# Reshaping an antibody's interface with a DUF427 domain-containing protein

The starting design is an antibody Fv, a heavy and a light variable domain, set against loops and strands of a DUF427 domain-containing protein.

Target sequence: MAKAVWKGATLAESDRYEVVEGNVYFPPEALNQAYFQPSDTHTVCGWKGTASYYPIVVNGEVNRDAAWYYPDPKPAAANIKGYVAFWRGVQVTR

Starting design: VH: QITLKESGPTLVKPTQTLTLTCTVSGFSLTTNSINWIRQPPGKALEWLGVIYHHGEKNYNAAFMSRLTITKDNSKNQVVLTMNNMDPVDTATYYCARSLDIGPLAFLGYWGQGTLVTVSS VL: DIQMTQSPSSLSASVGDRVTITCKASQDISKAIAWYQQKPGKAPKLLIYDNTVRNTGVPDRFSGSGYGTDFTFTISSLQPEDIATYFCQQVAPSPLTFGQGTKLEIK

Here is the predicted structure of the unmutated complex.
Amino acid sequence: MAKAVWKGATLAESDRYEVVEGNVYFPPEALNQAYFQPSDTHTVCGWKGTASYYPIVVNGEVNRDAAWYYPDPKPAAANIKGYVAFWRGVQVTR
Amino acid sequence: QITLKESGPTLVKPTQTLTLTCTVSGFSLTTNSINWIRQPPGKALEWLGVIYHHGEKNYNAAFMSRLTITKDNSKNQVVLTMNNMDPVDTATYYCARSLDIGPLAFLGYWGQGTLVTVSS
Amino acid sequence: DIQMTQSPSSLSASVGDRVTITCKASQDISKAIAWYQQKPGKAPKLLIYDNTVRNTGVPDRFSGSGYGTDFTFTISSLQPEDIATYFCQQVAPSPLTFGQGTKLEIK
């Protein structure tokens, strides 16, 4: 069971997840969507492709771009297409 | 404890092939990528390339015609081979690994580096 | 390839001074920048990643700011042990590229 928590809110929880380069990637259906907002931020990884981001909002507090995902990954990262990983103080356990 | 250590010759003659080995400890090459970076004396760092955990490589175009990066996961070793060395290739050579934080390769773990001098 | 232009190339300041170093990226890199400290004969030490986040064990006096193409690294109160060369790095896309460095001295 993997779980992502920030400011007491469970952002994602799943028995099904991937671990890539030490980061836990949650399937999109495991997200608690109410905490996620869109972002225009994009970054490029050489082997995963272009990352998109979600700000996390919990009770009015914003954690900018604290989640990332690859909507159209390169072939070597196909197993995490659309999966969401967390950083910037989000606590992830598994 | 995560460590990286470069080893190999410190003196190479022009036209010879440089071979450097990065020996890693405290993590697996099957889960982490290794970058090679060099620094000519008194100059900026130059990224040479990376070998990803799954074995694919990405080389800086400026060096790709004479650069090869390989690894042996079971020996915890990554090998840099650079052909046709020239005095301008004199530099300290580093291997480095990213943090396990976020989507980008923030190079948080570096070897101590090894100075390679190319001279006649 | 993205060029990272760093200024100044050298800087002399007194203990306690606020020190500011800038990097300009030739293209928009969002927040994909890191800052390193390098002392003579040593490997680079990562101080700031993701533009604003201090690496483990890095004192509060070190900070980063900016977005897009213009970035600033600040030492809020210079200490004697801060004598080093500092440089920025863009971390996406490949090839990874570095600023030429700023040599910081204490006067």
């Amino acid at each position: 069971m993997a779980k992502a928590v920030w400011k007491g809110a469970t952002l994602a929880e799943s028995d099904r997840y991937e671990v890539v380069e030490g980061n836990v990637y949650f399937p999109p259906e495991a997200l608690n969507q109410a905490y996620f907002q869109p972002s225009d931020t994009h970054t490029v990884c050489g082997w995963k492709g272009t990352a998109s981001y979600y700000p996390i909002v919990v009770n009015g507090e914003v954690n900018r771009d604290a989640a990332w995902y690859y909507p159209d990954p390169k072939p070597a990262a196909a197993n995490i297409k659309g999966y969401v990983a967390f950083w910037r103080g989000v606590q992830v356990t598994r | 404890q995560i460590t990286l250590k470069e080893s190999g010759p410190t003196l190479v003659k022009p036209t010879q092939t440089l071979t450097l080995t990065c020996t890693v400890s405290g993590f697996s090459l099957t889960t982490n990528s290794i970058n090679w970076i060099r620094q000519p004396p008194g100059k900026a760092l130059e990224w040479l390339g990376v070998i990803y955990h799954h074995g694919e490589k990405n080389y800086n175009a400026a060096f790709m015609s004479r650069l090869t990066i390989t690894k042996d996961n079971s020996k915890n070793q990554v090998v840099l081979t650079m052909n046709n060395m020239d005095p301008v290739d004199t530099a300290t050579y580093y291997c480095a690994r990213s943090l396990d934080i976020g989507p980008l390769a923030f190079l948080g773990y570096w070897g101590q580096g090894t100075l390679v001098t190319v001279s006649s | 390839d993205i060029q990272m232009t760093q200024s100044p190339s050298s800087l002399s300041a007194s203990v306690g001074d606020r020190v500011t170093i800038t990097c300009k990226a030739s293209q928009d890199i969002s927040k994909a920048i890191a800052w390193y400290q390098q002392k003579p004969g040593k490997a680079p030490k990562l101080l700031i990643y993701d533009n604003t986040v201090r690496n483990t064990g890095v004192p509060d006096r070190f900070s980063g700011s900016g977005y897009g193409t213009d970035f600033t690294f600040t030492i809020s109160s210079l200490q004697p042990e801060d004598i080093a060369t500092y440089f920025c790095q863009q971390v996406a896309p490949s090839p990874l590229t570095f600023g030429q460095g700023t040599k910081l001295e204490i006067k």

All structures and binding outcomes here are computed rather than measured. Residues are numbered sequentially along each chain.

In CDR-H2, heavy Tyr52, His53 and His54 gather around target Trp47. In CDR-H3, heavy Ile101, Pro103 and Phe106 meet target Trp87. Heavy Ser33 hydrogen-bonds to target Glu21, while light Lys31 and Asp50 lie beside target Arg88.

## Light D50L

What happens when light Asp50 becomes leucine?

Predicted binding is weaker than at the start. The CDR-L2 aspartate rests on target Trp87 and forms a salt bridge with target Arg88. Leucine keeps the tryptophan contact but cannot pair with a charge, which probably explains the cost. Heavy Phe106 and light Lys31 also lose their packing. The starting design remains the running best.

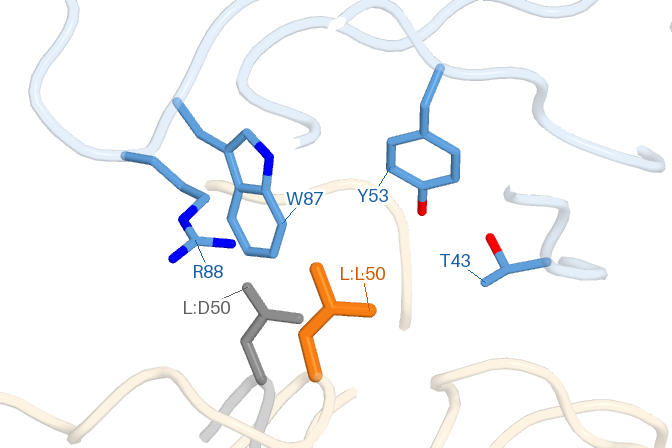
Light D50L with target Thr43, Tyr53, Trp87 and Arg88, showing the old side chain in gray, the new in orange and target residues in blue. Throughout, dashed lines are the polar contacts of just the one model drawn; a bond that most other predictions lack is treated as absent in the text.

## Heavy T31S

Does trimming heavy Thr31 to serine matter?

Computed binding holds about level. With or without its methyl group, this CDR-H1 residue only grazes target Glu21. Threonine stays.

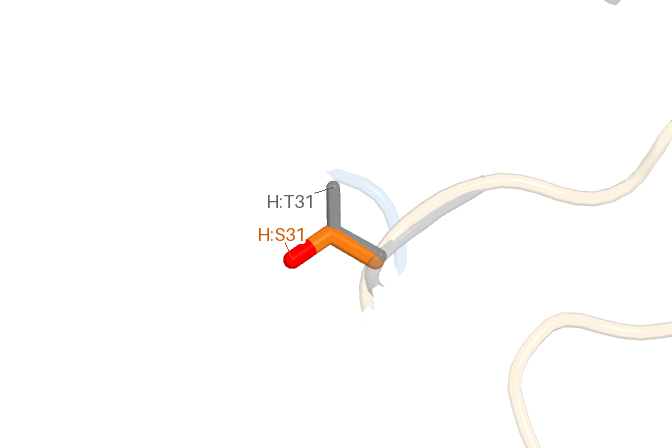
Heavy T31S, with no target residue near enough to draw.

## Heavy D100S and P103S

How does CDR-H3 fare with serines replacing heavy Asp100 and Pro103?

The pair is predicted to destabilize the complex and is dropped. Ser100 gains contact with target Glu21 and a backbone hydrogen bond to target Asn23. Ser103 hydrogen-bonds to target Thr43 and the backbone of Val44, but gives up proline's seat against target Tyr53, Trp68 and Trp87. The new polar bonds may not repay that aromatic packing, though neither change is tested alone.

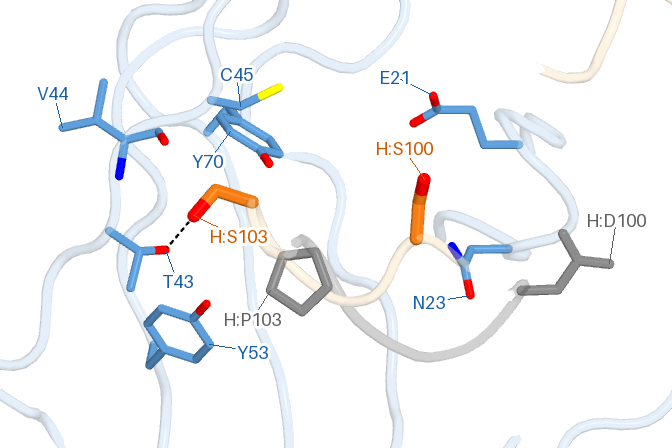
Heavy D100S and P103S with target Glu21, Asn23, Thr43, Val44 and Tyr53.

## Heavy T31R

What about arginine in place of heavy Thr31?

The design is comparable by the score. Arginine could in principle pair with target Glu21, but its contact is as faint as threonine's, and the change is not kept.

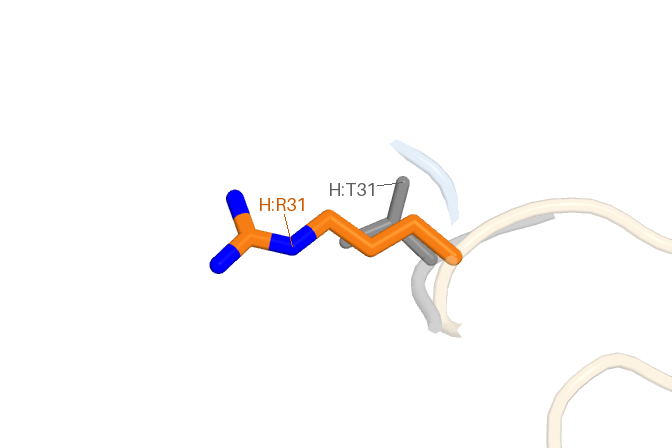
Heavy T31R, with no target residue within drawing range.

## Light K31E

What does reversing the charge of light Lys31 do?

Computed binding goes up. The CDR-L1 lysine holds a positive charge close to target Arg88, whereas glutamate forms salt bridges with both target Arg64 and Arg88. Turning repulsion into attraction is the likely reason. This design becomes the running best.

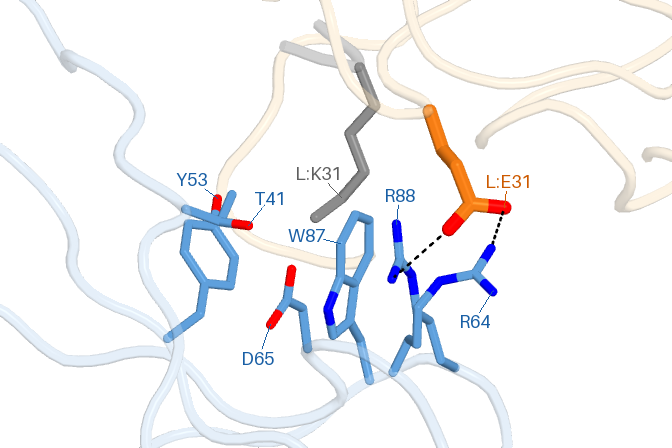
Light K31E with target Arg64, Asp65, Trp87 and Arg88.

## Heavy G102M and light A92S

What comes of methionine at heavy 102 together with serine at light 92?

Predicted binding is much the same. Met102 retains glycine's backbone hydrogen bond to target Asn23 and leans on target Trp87. Ser92, in CDR-L3, meets target Thr43 and hydrogen-bonds to the backbone of target Val44. However, heavy His54 slips from target Ala76 and heavy Phe106 from target Trp87, so gains and losses may cancel. Neither change carries forward.

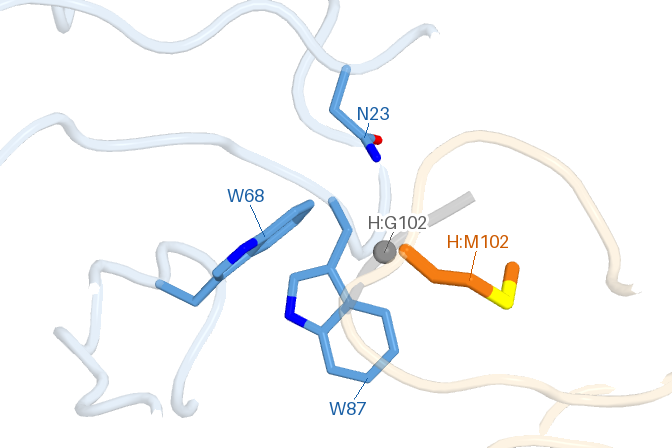
Heavy G102M with target Asn23, Trp68 and Trp87.

## Heavy E56I

How does isoleucine compare with heavy Glu56?

It is predicted to stabilize the complex. The CDR-H2 glutamate only skims target Gly46 and Trp47, while isoleucine settles against Trp47. A hydrophobic side chain plausibly suits the indole ring better, even though heavy His54 loses its contact with target Ala76. E56I joins light K31E in the running best.

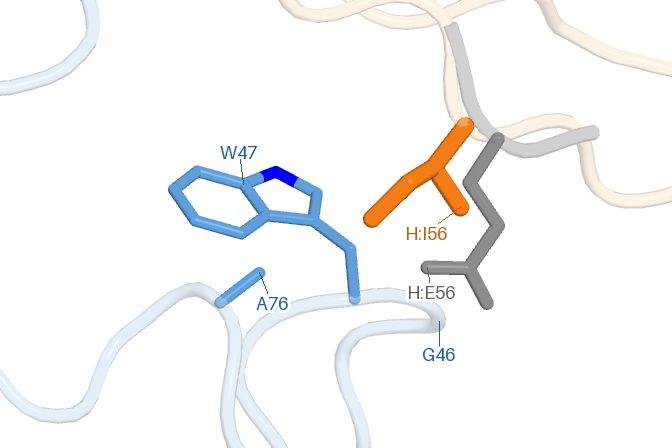
Heavy E56I with target Gly46, Trp47 and Ala76.

## Light E31R

What if light Glu31 becomes arginine?

Computed binding goes down. The salt bridges to target Arg64 and Arg88 vanish, and a positive charge again presses against Arg88. Together with the lysine result, this suggests that the sign of the charge matters here. Glutamate stays.

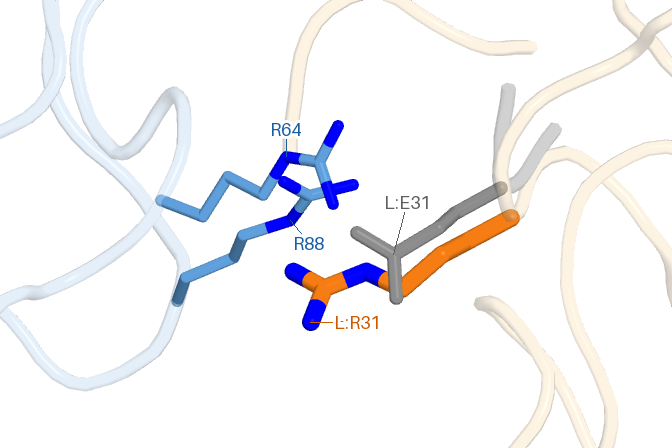
Light E31R with target Arg64 and Arg88.

## Heavy G102F

What does phenylalanine do in place of heavy Gly102?

Predicted binding hardly moves. Glycine now only brushes target Asn23, Trp68 and Trp87. The new ring lies against Trp87, and light Ala92 gains a backbone hydrogen bond with target Val44. The contacts do not explain why these additions bring no benefit, and glycine is retained.

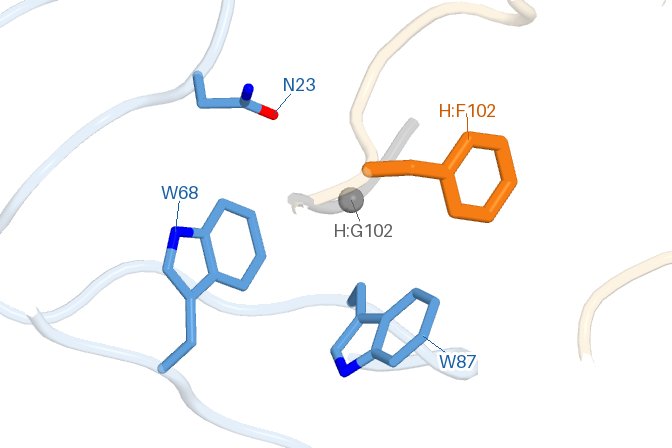
Heavy G102F with target Asn23, Trp68 and Trp87.

## Light S30Q

Does lengthening light Ser30 to glutamine make a difference?

By the score, the two designs are about equal. Serine grazes target Thr41, and glutamine extends just as lightly to His42 and Thr43. Heavy Tyr52 and Ile56 lose some packing without evident cost. The running best keeps serine.

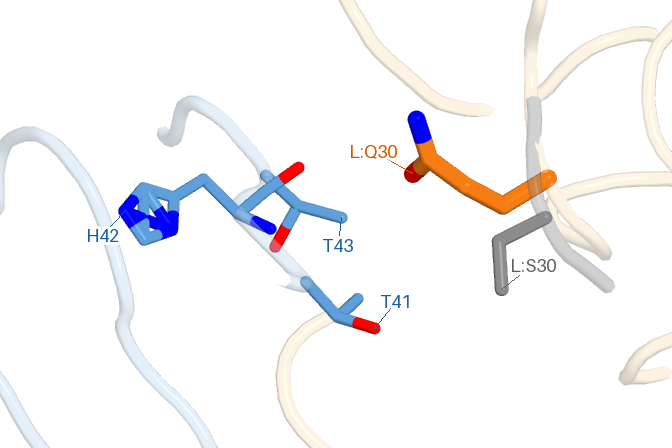
Light S30Q with target Thr41, His42 and Thr43.

## Heavy Y52F and G102P

What follows when heavy Tyr52 becomes phenylalanine and heavy Gly102 becomes proline?

Predicted binding is far weaker, and both changes are discarded. Beforehand, Tyr52 rests on target Gly46 and Trp47, with Gly102 near target Asn23. Afterward, the antibody cannot be placed reliably, so its contacts are unknown. Phenylalanine removes a hydroxyl, while proline restricts the backbone and removes its amide hydrogen. Either change, or both, could be responsible.

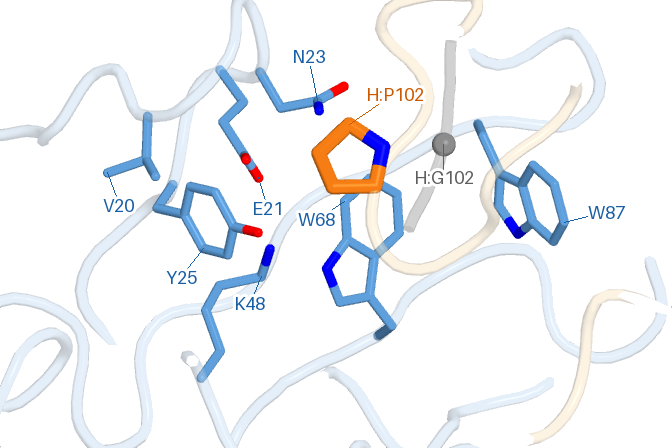
Heavy G102P laid onto the earlier design's pose, with target Glu21, Asn23, Trp68 and Trp87.

## Heavy F106Y

How does heavy Phe106 respond to an added hydroxyl?

The tyrosine design is inferior by the score. Phenylalanine sits against target Trp87, whereas tyrosine scarcely reaches it, and heavy Ile56 also loses its hold on target Trp47. The polar tip may shift the ring out of position. Phenylalanine stays.

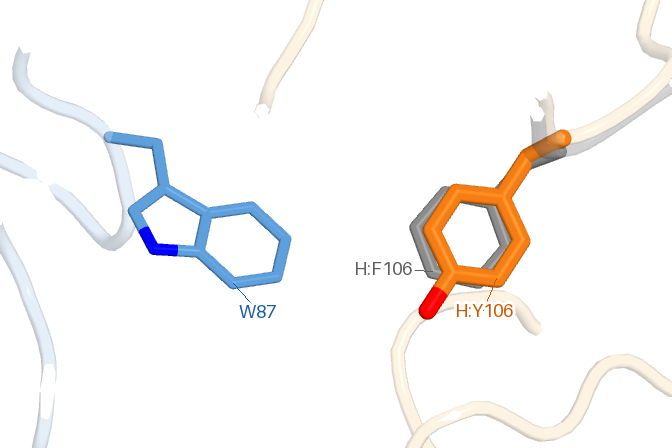
Heavy F106Y with target Trp87.

## Heavy H54L

What is the effect of leucine in place of heavy His54?

Computed binding is essentially unchanged. Both side chains lie against target Trp47, so an aromatic ring seems unnecessary here. Histidine remains.

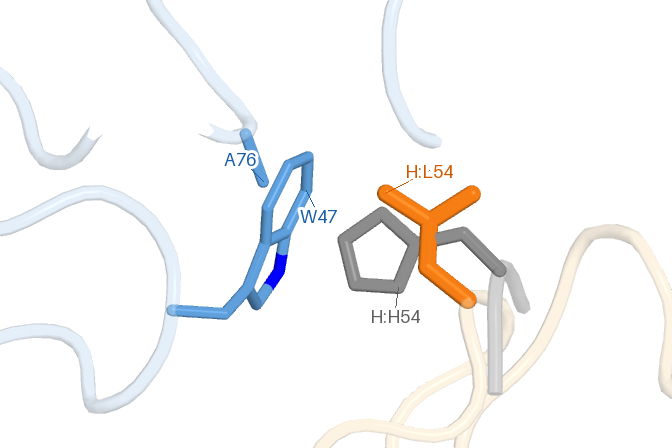
Heavy H54L with target Trp47 and Ala76.

## Heavy H53F and D100I

What happens with phenylalanine for heavy His53 and isoleucine for heavy Asp100?

Predicted binding is far stronger. Phe53 keeps histidine's contacts with target Glu21 and Trp47, and Ile100 packs against Glu21, where aspartate has no lasting target contact. Heavy Ile101 and Leu104 gain packing on target Trp87, and light Ala92 hydrogen-bonds to target Val44, backbone to backbone.

Removing a negative charge near Glu21 may help CDR-H3 settle, and a less polar ring may suit Trp47, but the contributions cannot be separated. Both changes enter the running best.

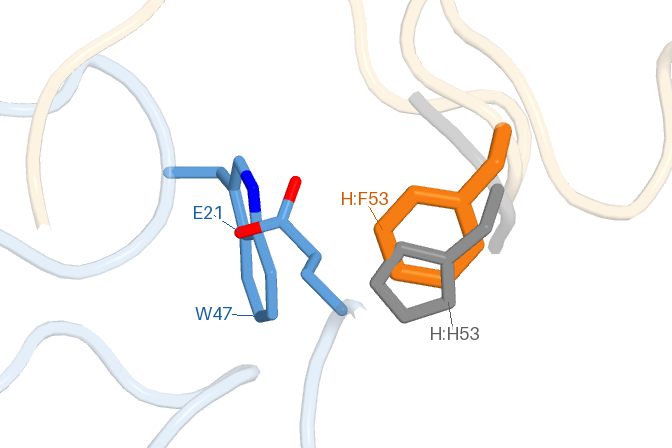
Heavy H53F with target Glu21 and Trp47.

## Heavy H54N

How does asparagine fare in place of heavy His54?

The complex is predicted to be about as stable as before. Histidine rests on target Trp47, while asparagine only brushes Trp47 and Ala76, suggesting that this packing contributes little. The change is not kept.

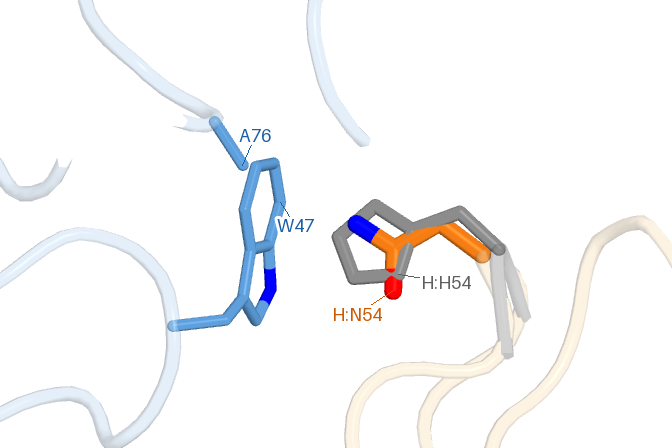
Heavy H54N with target Trp47 and Ala76.

## The resulting design

The best design overall carries light K31E with heavy H53F, E56I and D100I. Its predicted binding is far stronger than the starting design's, and its interface is modelled with confidence.

Final design: VH: QITLKESGPTLVKPTQTLTLTCTVSGFSLTTNSINWIRQPPGKALEWLGVIYFHGIKNYNAAFMSRLTITKDNSKNQVVLTMNNMDPVDTATYYCARSLIIGPLAFLGYWGQGTLVTVSS VL: DIQMTQSPSSLSASVGDRVTITCKASQDISEAIAWYQQKPGKAPKLLIYDNTVRNTGVPDRFSGSGYGTDFTFTISSLQPEDIATYFCQQVAPSPLTFGQGTKLEIK

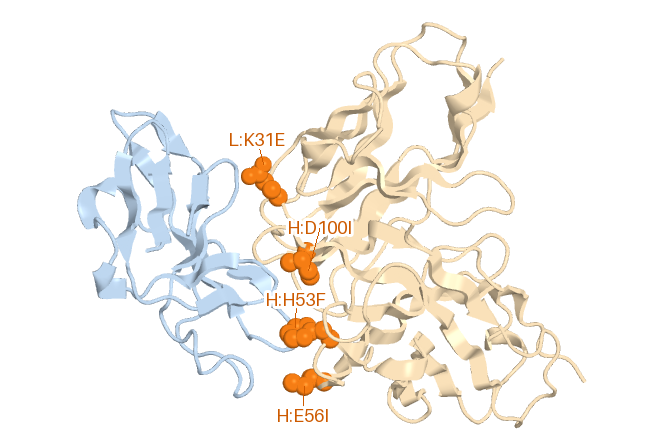
The whole final complex, with the target pale blue, the antibody pale orange and side chains that differ from the start as orange spheres.

What does this target want from a binder?

The predictions favor hydrophobic cover for its interface tryptophans. Heavy Tyr52, Phe53 and Ile56 surround target Trp47. Heavy Ile101, Pro103 and Leu104 meet target Trp87, with the proline also against target Tyr53 and Trp68. Heavy Ile100, favored together with Phe53, lies on target Glu21.

They also favor acidic side chains at light 31 and 50, facing the target's Arg64 and Arg88 patch. Backbone hydrogen bonds link heavy Gly102 to target Asn23 and light Ala92 to target Val44. Heavy 31, heavy 54 and light 30 tolerate the changes tried, and heavy 102 accepts bulk without benefit.

For predicted binding, the things to avoid are a positive charge at light 31, leucine at light 50, tyrosine at heavy 106, and the heavy-chain pairs D100S with P103S and Y52F with G102P.